The target is uL16c, a protein of the large subunit of the chloroplast ribosome. Its binding site spans a helix, neighbouring strands and loops, with aromatic side chains set among charged ones.

Target sequence: MLSPKRTRFRKQHRGRMKGISSRGNHISFGKYALQALEPAWITSRQIEAGRRAMTRNARRGGKIWVRIFPDKPVTLRPAETRMGSGKGSPEYWVAVVKPGRILYEMGGVTENIARRAISLAASKMPKRTQFIIS

Starting minibinder, 66 residues: MSYSEKKEKIRRALERLRRKNPDAAINKIYRLLTEFYIKLEDAPEEDKEKIRDIIRMLRRILRELQ

Computed backbone of the complex, before any changes:
């Protein structure tokens, strides 16, 4: 037994209930969101493609939040391919997401617009996602 | 605008915003980080360290807010 009584009674710390979840699993800014259903490495290009798809459909009134950023470098194998000029190969960057992670949020638009925009963003993702409403 | 000027403009804007609305500052940092990581991939080698410097600043401010 890992002392669950004390842990549970103290888990409702008021500071942690202020909005942005540390895990990024809850809508914090908009009314609509795209949520990952599977673990994935999402490349910087995929993130940008999804953002552009949403922007194109949000028009002037919509607000879009990107809730991930590609902070993990993926290095190519050293030198064997004569890739570059420097000491390292070109790198690309990924966001590591787990199921439940909010990828994008959208607000200031109707549900019909949000479903269309977020559906297009979903088509840019490498794994399964779902549309959710706050 | 040079990367040095851009870094300083961003730093000032985030400092003002975090005093008024820390959650808005966090959201702005998420958006900026994605932007600069993409720029980092495409940038000529001479600019890469300048972009990394901006990213380091953004990540440090984000840590302070979380």
């Amino acid at each position: 037994m890992l002392s669950p009584k004390r842990t549970r009674f103290r888990k409702q710390h008021r500071g942690r209930m202020k909005g942005i979840s540390s895990r990024g699993n809850h809508i914090s800014f908009g009314k609509y969101a795209l949520q990952a259903l599977e673990p994935a490495w999402i490349t910087s290009r995929q993130i940008e493609a999804g953002r552009r798809a949403m922007t194109r459909n949000a028009r002037r009134g919509g607000k879009i939040w990107v809730r991930i950023f590609p902070d993990k470098p993926v290095t190519l194998r050293p030198a064997e391919t004569r890739m570059g000029s420097g000491k390292g190969s070109p790198e690309y960057w990924v966001a590591v997401v787990k199921p439940g992670r909010i990828l994008y949020e959208m607000g200031g638009v109707t549900e019909n617009i949000a479903r269309r925009a977020i559906s297009l963003a979903a088509s840019k993702m490498p794994k399964r996602t779902q549309f959710i409403i706050s | 605008m040079s990367y040095s000027e851009k870094k300083e403009k961003i730093r000032r804007a985030l400092e003002r915003l975090r005093r008024k609305n820390p959650d808005a500052a966090i959201n702005k940092i998420y958006r900026l980080l994605t932007e600069f990581y993409i720029k980092l991939e495409d940038a000529p080698e001479e600019d890469k360290e300048k972009i990394r410097d901006i990213i380091r600043m953004l990540r440090r401010i984000l840590r302070e807010l979380q």

The binder lays its second helix across this site, from target Phe29 and Trp65 at one end to Arg45 and Trp93 at the other, with its third helix alongside. All structures and binding effects described here are computed, not measured.

## Round 1: Y37L

In silico, the Y37L variant's affinity falls far below that of the starting design, our first incumbent. Binder Tyr37, on helix 2, lies against target Phe69, Pro70, Asp71 and Trp93. With leucine there is no reliable bound arrangement, perhaps because a shorter, aliphatic side chain cannot span this patch.

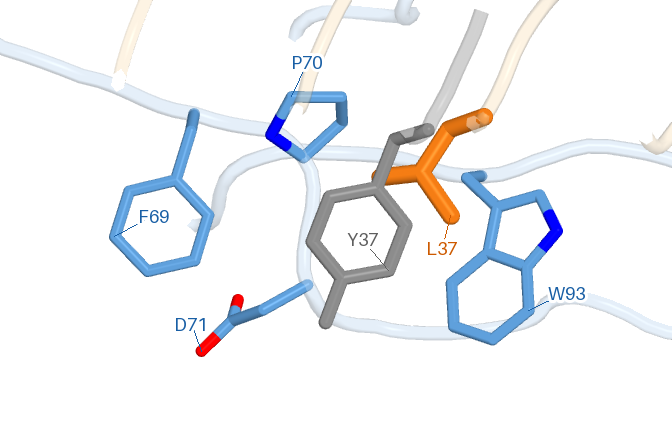
Y37L beside target Phe69, Pro70, Asp71 and Trp93, with the old side chain gray, the new one orange and target residues blue. Dashes in these pictures mark polar contacts in a single prediction; only those that persist from model to model count as bonds in the text.

## Round 2: E41Q

The E41Q variant is predicted to bind less strongly. Binder Glu41, on helix 2, forms a salt bridge with target Arg45, hydrogen-bonds to Ser44 and the Trp93 backbone, and rests against Tyr92 and Trp93. Glutamine has nearly the same shape but leaves the docking uncertain, which suggests that the charge matters.

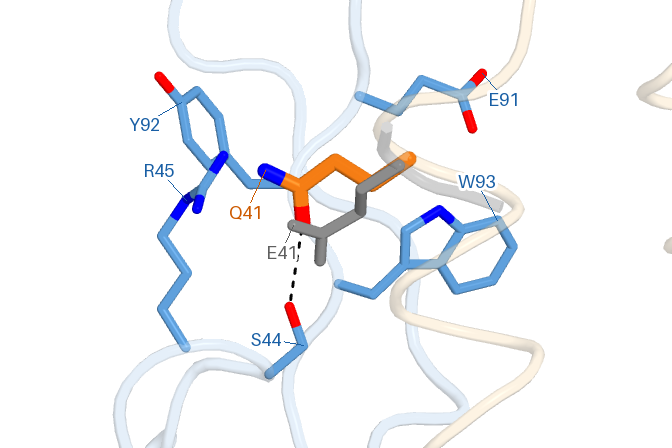
E41Q with target Ser44, Arg45, Tyr92 and Trp93.

## Round 3: T34W

The T34W variant of the binder loses much of its predicted affinity. Binder Thr34, midway along helix 2, hydrogen-bonds to the backbone of target Ile68 and touches Pro70. The variant cannot be placed with confidence; an indole is probably too large for this spot.

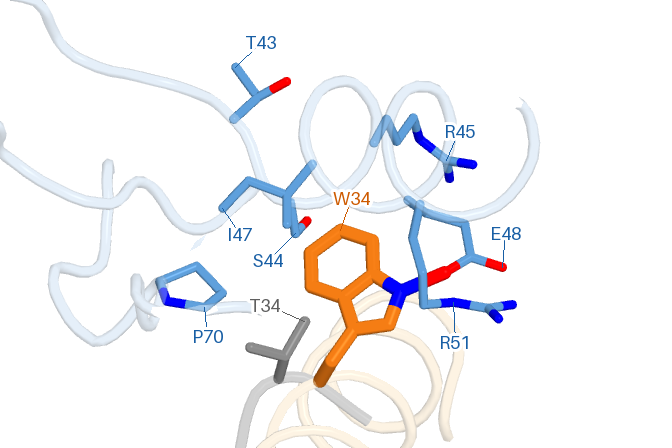
T34W among target Ser44, Ile47, Glu48, Arg51 and Pro70.

## Round 4: L33F

Incorporating L33F is expected to reduce affinity. Binder Leu33, on helix 2, leans on target Phe69. Two phenyl rings could in principle stack, but no convincing complex emerges, so the space may suit leucine's smaller shape.

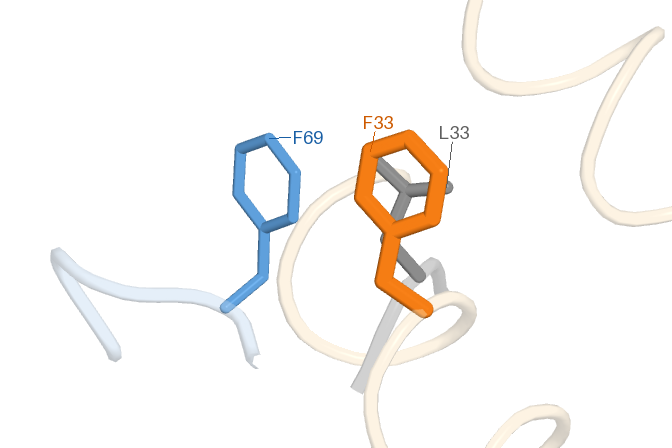
L33F next to target Phe69.

## Round 5: E35K

The computed affinity of the E35K variant improves over the incumbent's, and the mutation is carried forward. Neither side chain at this helix 2 position holds a steady contact with the target, so contacts do not explain the gain. A longer-range electrostatic effect of the charge reversal is possible.

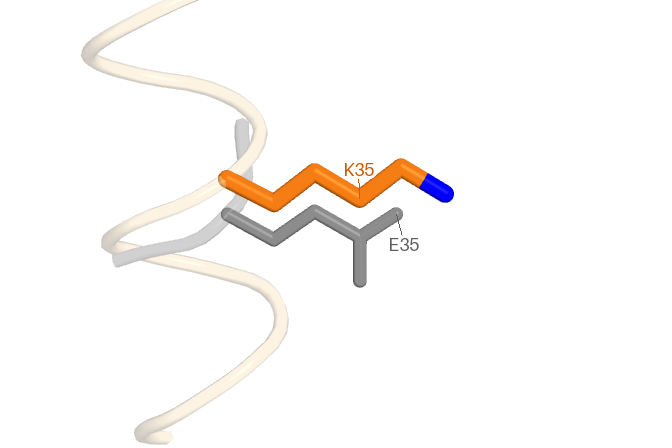
E35K, with no target residue near enough to draw.

## Round 6: Y30D

The Y30D variant probably binds far less strongly, judging by the prediction. In the incumbent, Tyr30 of helix 2 covers target Val66, Arg67, Ile68 and Phe69. Aspartate gives no dependable binding mode, plausibly because it removes a broad ring and brings a charge to a largely nonpolar stretch.

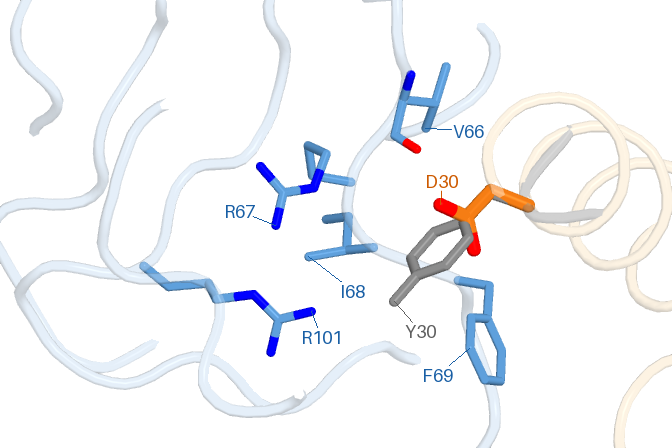
Y30D laid onto the earlier design's pose, with target Val66, Arg67, Ile68 and Phe69.

## Round 7: Y37F

The Y37F variant suffers a large loss of modelled affinity. Phenylalanine meets the same target residues as tyrosine did (Phe69, Pro70, Asp71 and Trp93), but binder Tyr30 loses touch with target Val66 and Ile68. Taken with Y37L, this suggests that the whole tyrosine helps seat the helix, although no hydrogen bond from its hydroxyl appears to explain why.

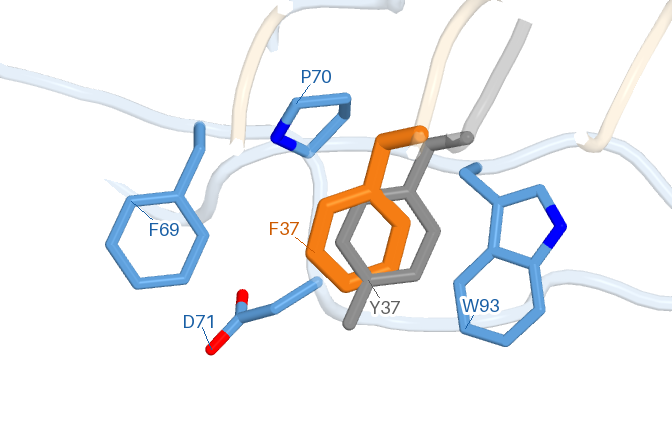
Y37F with target Phe69, Pro70, Asp71 and Trp93.

## Round 8: D23G

Incorporating D23G is predicted to leave affinity about the same, so the incumbent stays. Binder Asp23, near the start of helix 2, rests on target Phe29, whereas glycine only grazes Phe29 and Met17. This peripheral contact seems to contribute little.

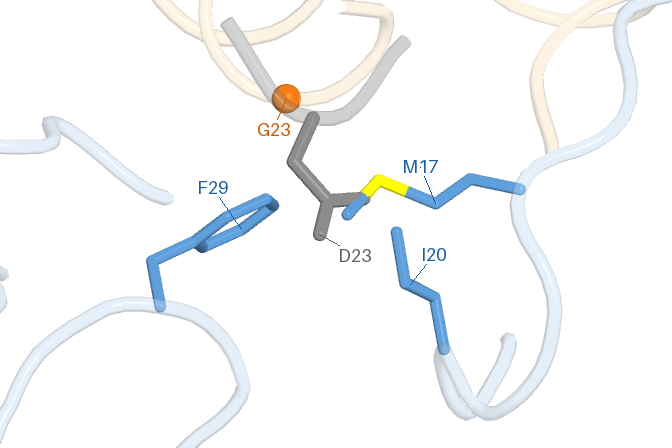
D23G near target Met17, Ile20 and Phe29.

## Round 9: P44K

In silico, the P44K variant's affinity rises above the incumbent's, and the mutation is kept alongside E35K. Binder position 44 lies in the loop after helix 2, where neither proline nor lysine consistently reaches the target. The contacts offer no explanation, though altered loop flexibility or charge might contribute.

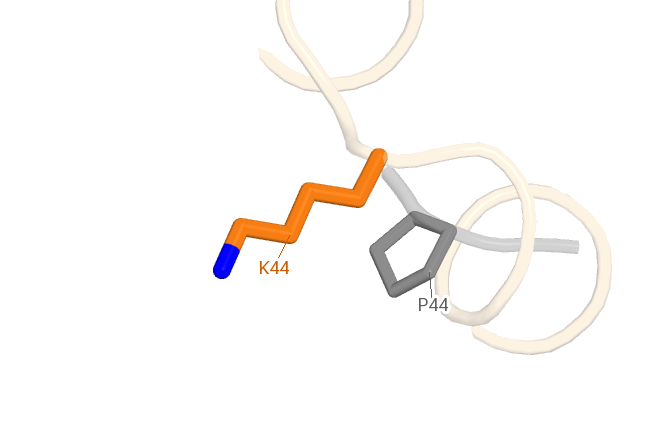
P44K, with no target residue within drawing range.

## Round 10: T34V

The T34V variant is predicted to bind more strongly and becomes the incumbent. By this stage binder Thr34 touches target Ile47 and Pro70, without its earlier hydrogen bond; valine sits against Ile47 and Phe69. Exchanging a hydroxyl for a methyl probably suits these nonpolar neighbours while avoiding the bulk of tryptophan.

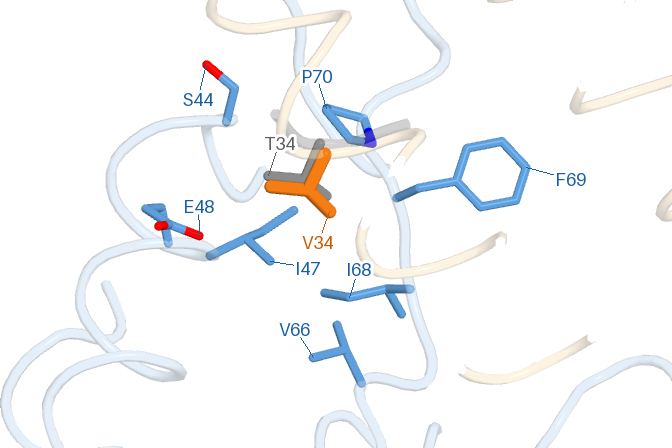
T34V among target Ile47, Glu48, Ile68, Phe69 and Pro70.

## Round 11: I38Y

The I38Y variant of the binder loses a great deal of computed affinity. Ile38, on binder helix 2, fits against Ser44 and Glu48 of the target helix. With tyrosine the complex is poorly defined, suggesting too little room for a long ring where the helices meet.

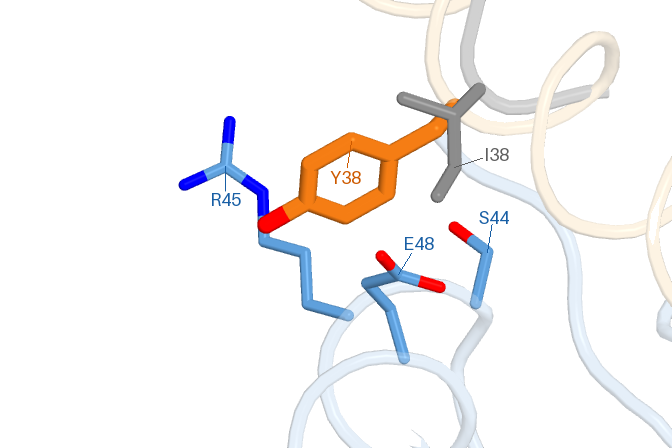
I38Y with target Ser44, Arg45 and Glu48.

## Round 12: L62G

Incorporating L62G is expected to weaken binding. Binder Leu62 reaches from helix 3 to target Phe69, and glycine gives up that contact. It may also loosen the helix, and binder Arg31 now sits near target Arg51, a potentially repulsive pairing.

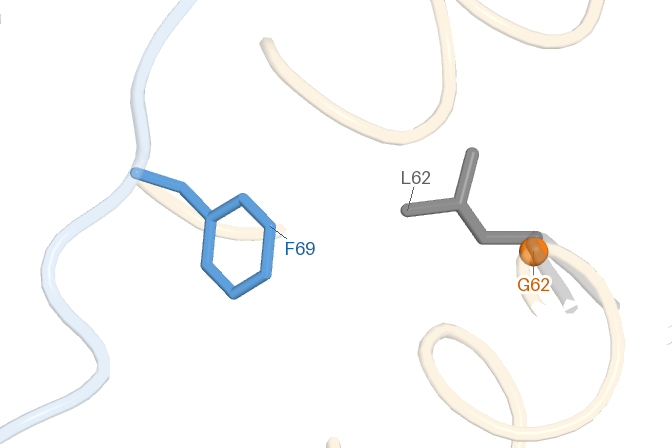
L62G beside target Phe69.

## Round 13: P22R

The modelled affinity of the P22R variant is on par with the incumbent's, and the mutation is not kept. At the start of binder helix 2, neither proline nor arginine makes a lasting contact with the target, consistent with a tolerant position.

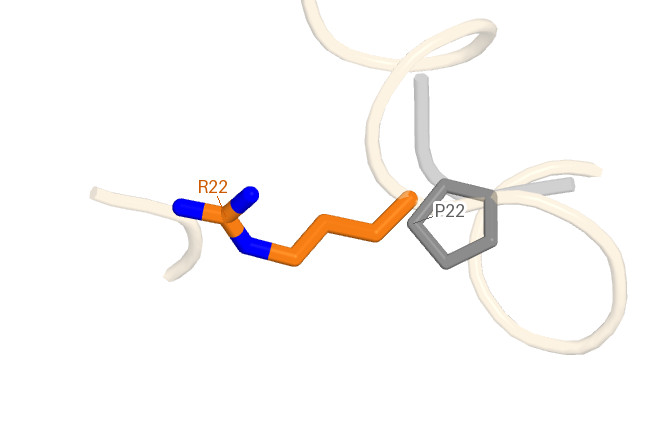
P22R, with no target residue close enough to show.

## Round 14: R31I

By the calculation, the R31I variant probably binds more strongly, and it takes over as incumbent. Binder Arg31, on helix 2, only brushes target Arg51 and Val66, while isoleucine settles against both, presumably adding nonpolar packing and easing charge repulsion.

Elsewhere, binder Asn27 gains a hydrogen bond to the target's Val66 backbone, and binder Val34 and Lys35 pick up target Pro70 and Glu48, respectively. Binder Tyr37 lets go of target Asp71.

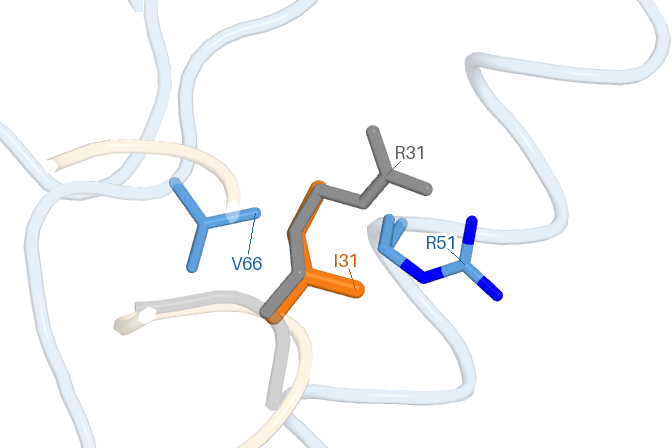
R31I with target Arg51 and Val66.

## Round 15: I31M

The I31M variant loses predicted affinity sharply. Methionine still touches target Arg51 and Val66, although binder Lys35 parts from target Glu48. So modest a change in contacts hardly explains the drop; compact, branched isoleucine may simply fit better than the long, flexible chains of methionine or arginine.

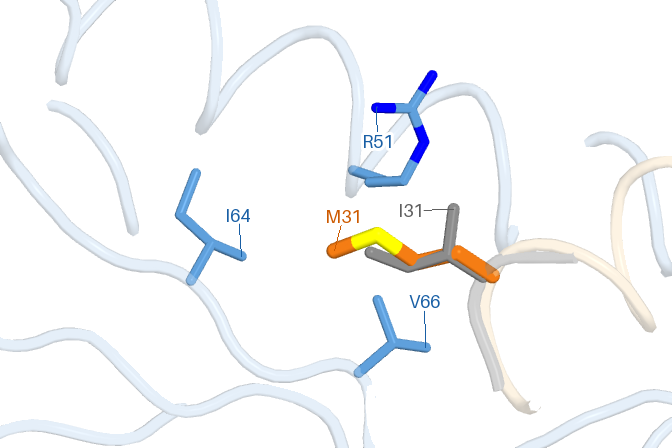
I31M with target Arg51, Ile64 and Val66.

## Round 16: E41W

Incorporating E41W is predicted to reduce affinity greatly. The incumbent's Glu41 still pairs with target Arg45 and hydrogen-bonds to Ser44 and the Trp93 backbone, whereas the variant has no trustworthy placement. As with glutamine, loss of the carboxylate is a likely cause, here perhaps compounded by bulk.

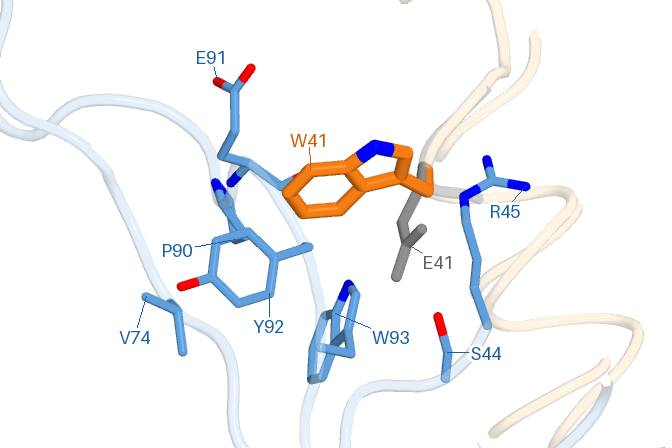
E41W laid onto the earlier design's pose, with target Ser44, Arg45, Tyr92 and Trp93.

## The final design

The best design overall carries R31I, T34V, E35K and P44K. Its interface is confidently modelled, and it is predicted to bind far better than the starting design.

Final sequence: MSYSEKKEKIRRALERLRRKNPDAAINKIYILLVKFYIKLEDAKEEDKEKIRDIIRMLRRILRELQ

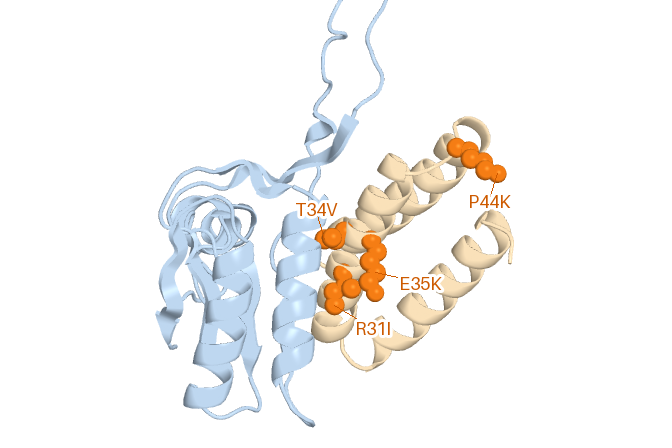
The whole final complex, with the target pale blue, the binder pale orange and side chains that differ from the start as orange spheres.

The predictions favor a binder helix with a mostly nonpolar face over target Val66 to Pro70. Binder positions 30 and 37 do best with tyrosine, including the hydroxyl at 37. Compact, branched side chains suit positions 31, 34 and 38 (isoleucine, valine and isoleucine), while binder Leu33 and Leu62 flank target Phe69. Polar contacts hold the ends: binder Asn27 hydrogen-bonds to the backbone of target Ile64 and Val66, and position 41 favors a glutamate facing target Ser44 and Arg45. Lysines at binder positions 35 and 44 are also favored, for less clear reasons, and positions 22 and 23 tolerate the changes tried.

The predictions argue against large rings at binder positions 33, 34, 38 and 41, long flexible chains at 31, aspartate at 30, glycine at 62, and giving up either the tyrosine at 37 or the negative charge at 41.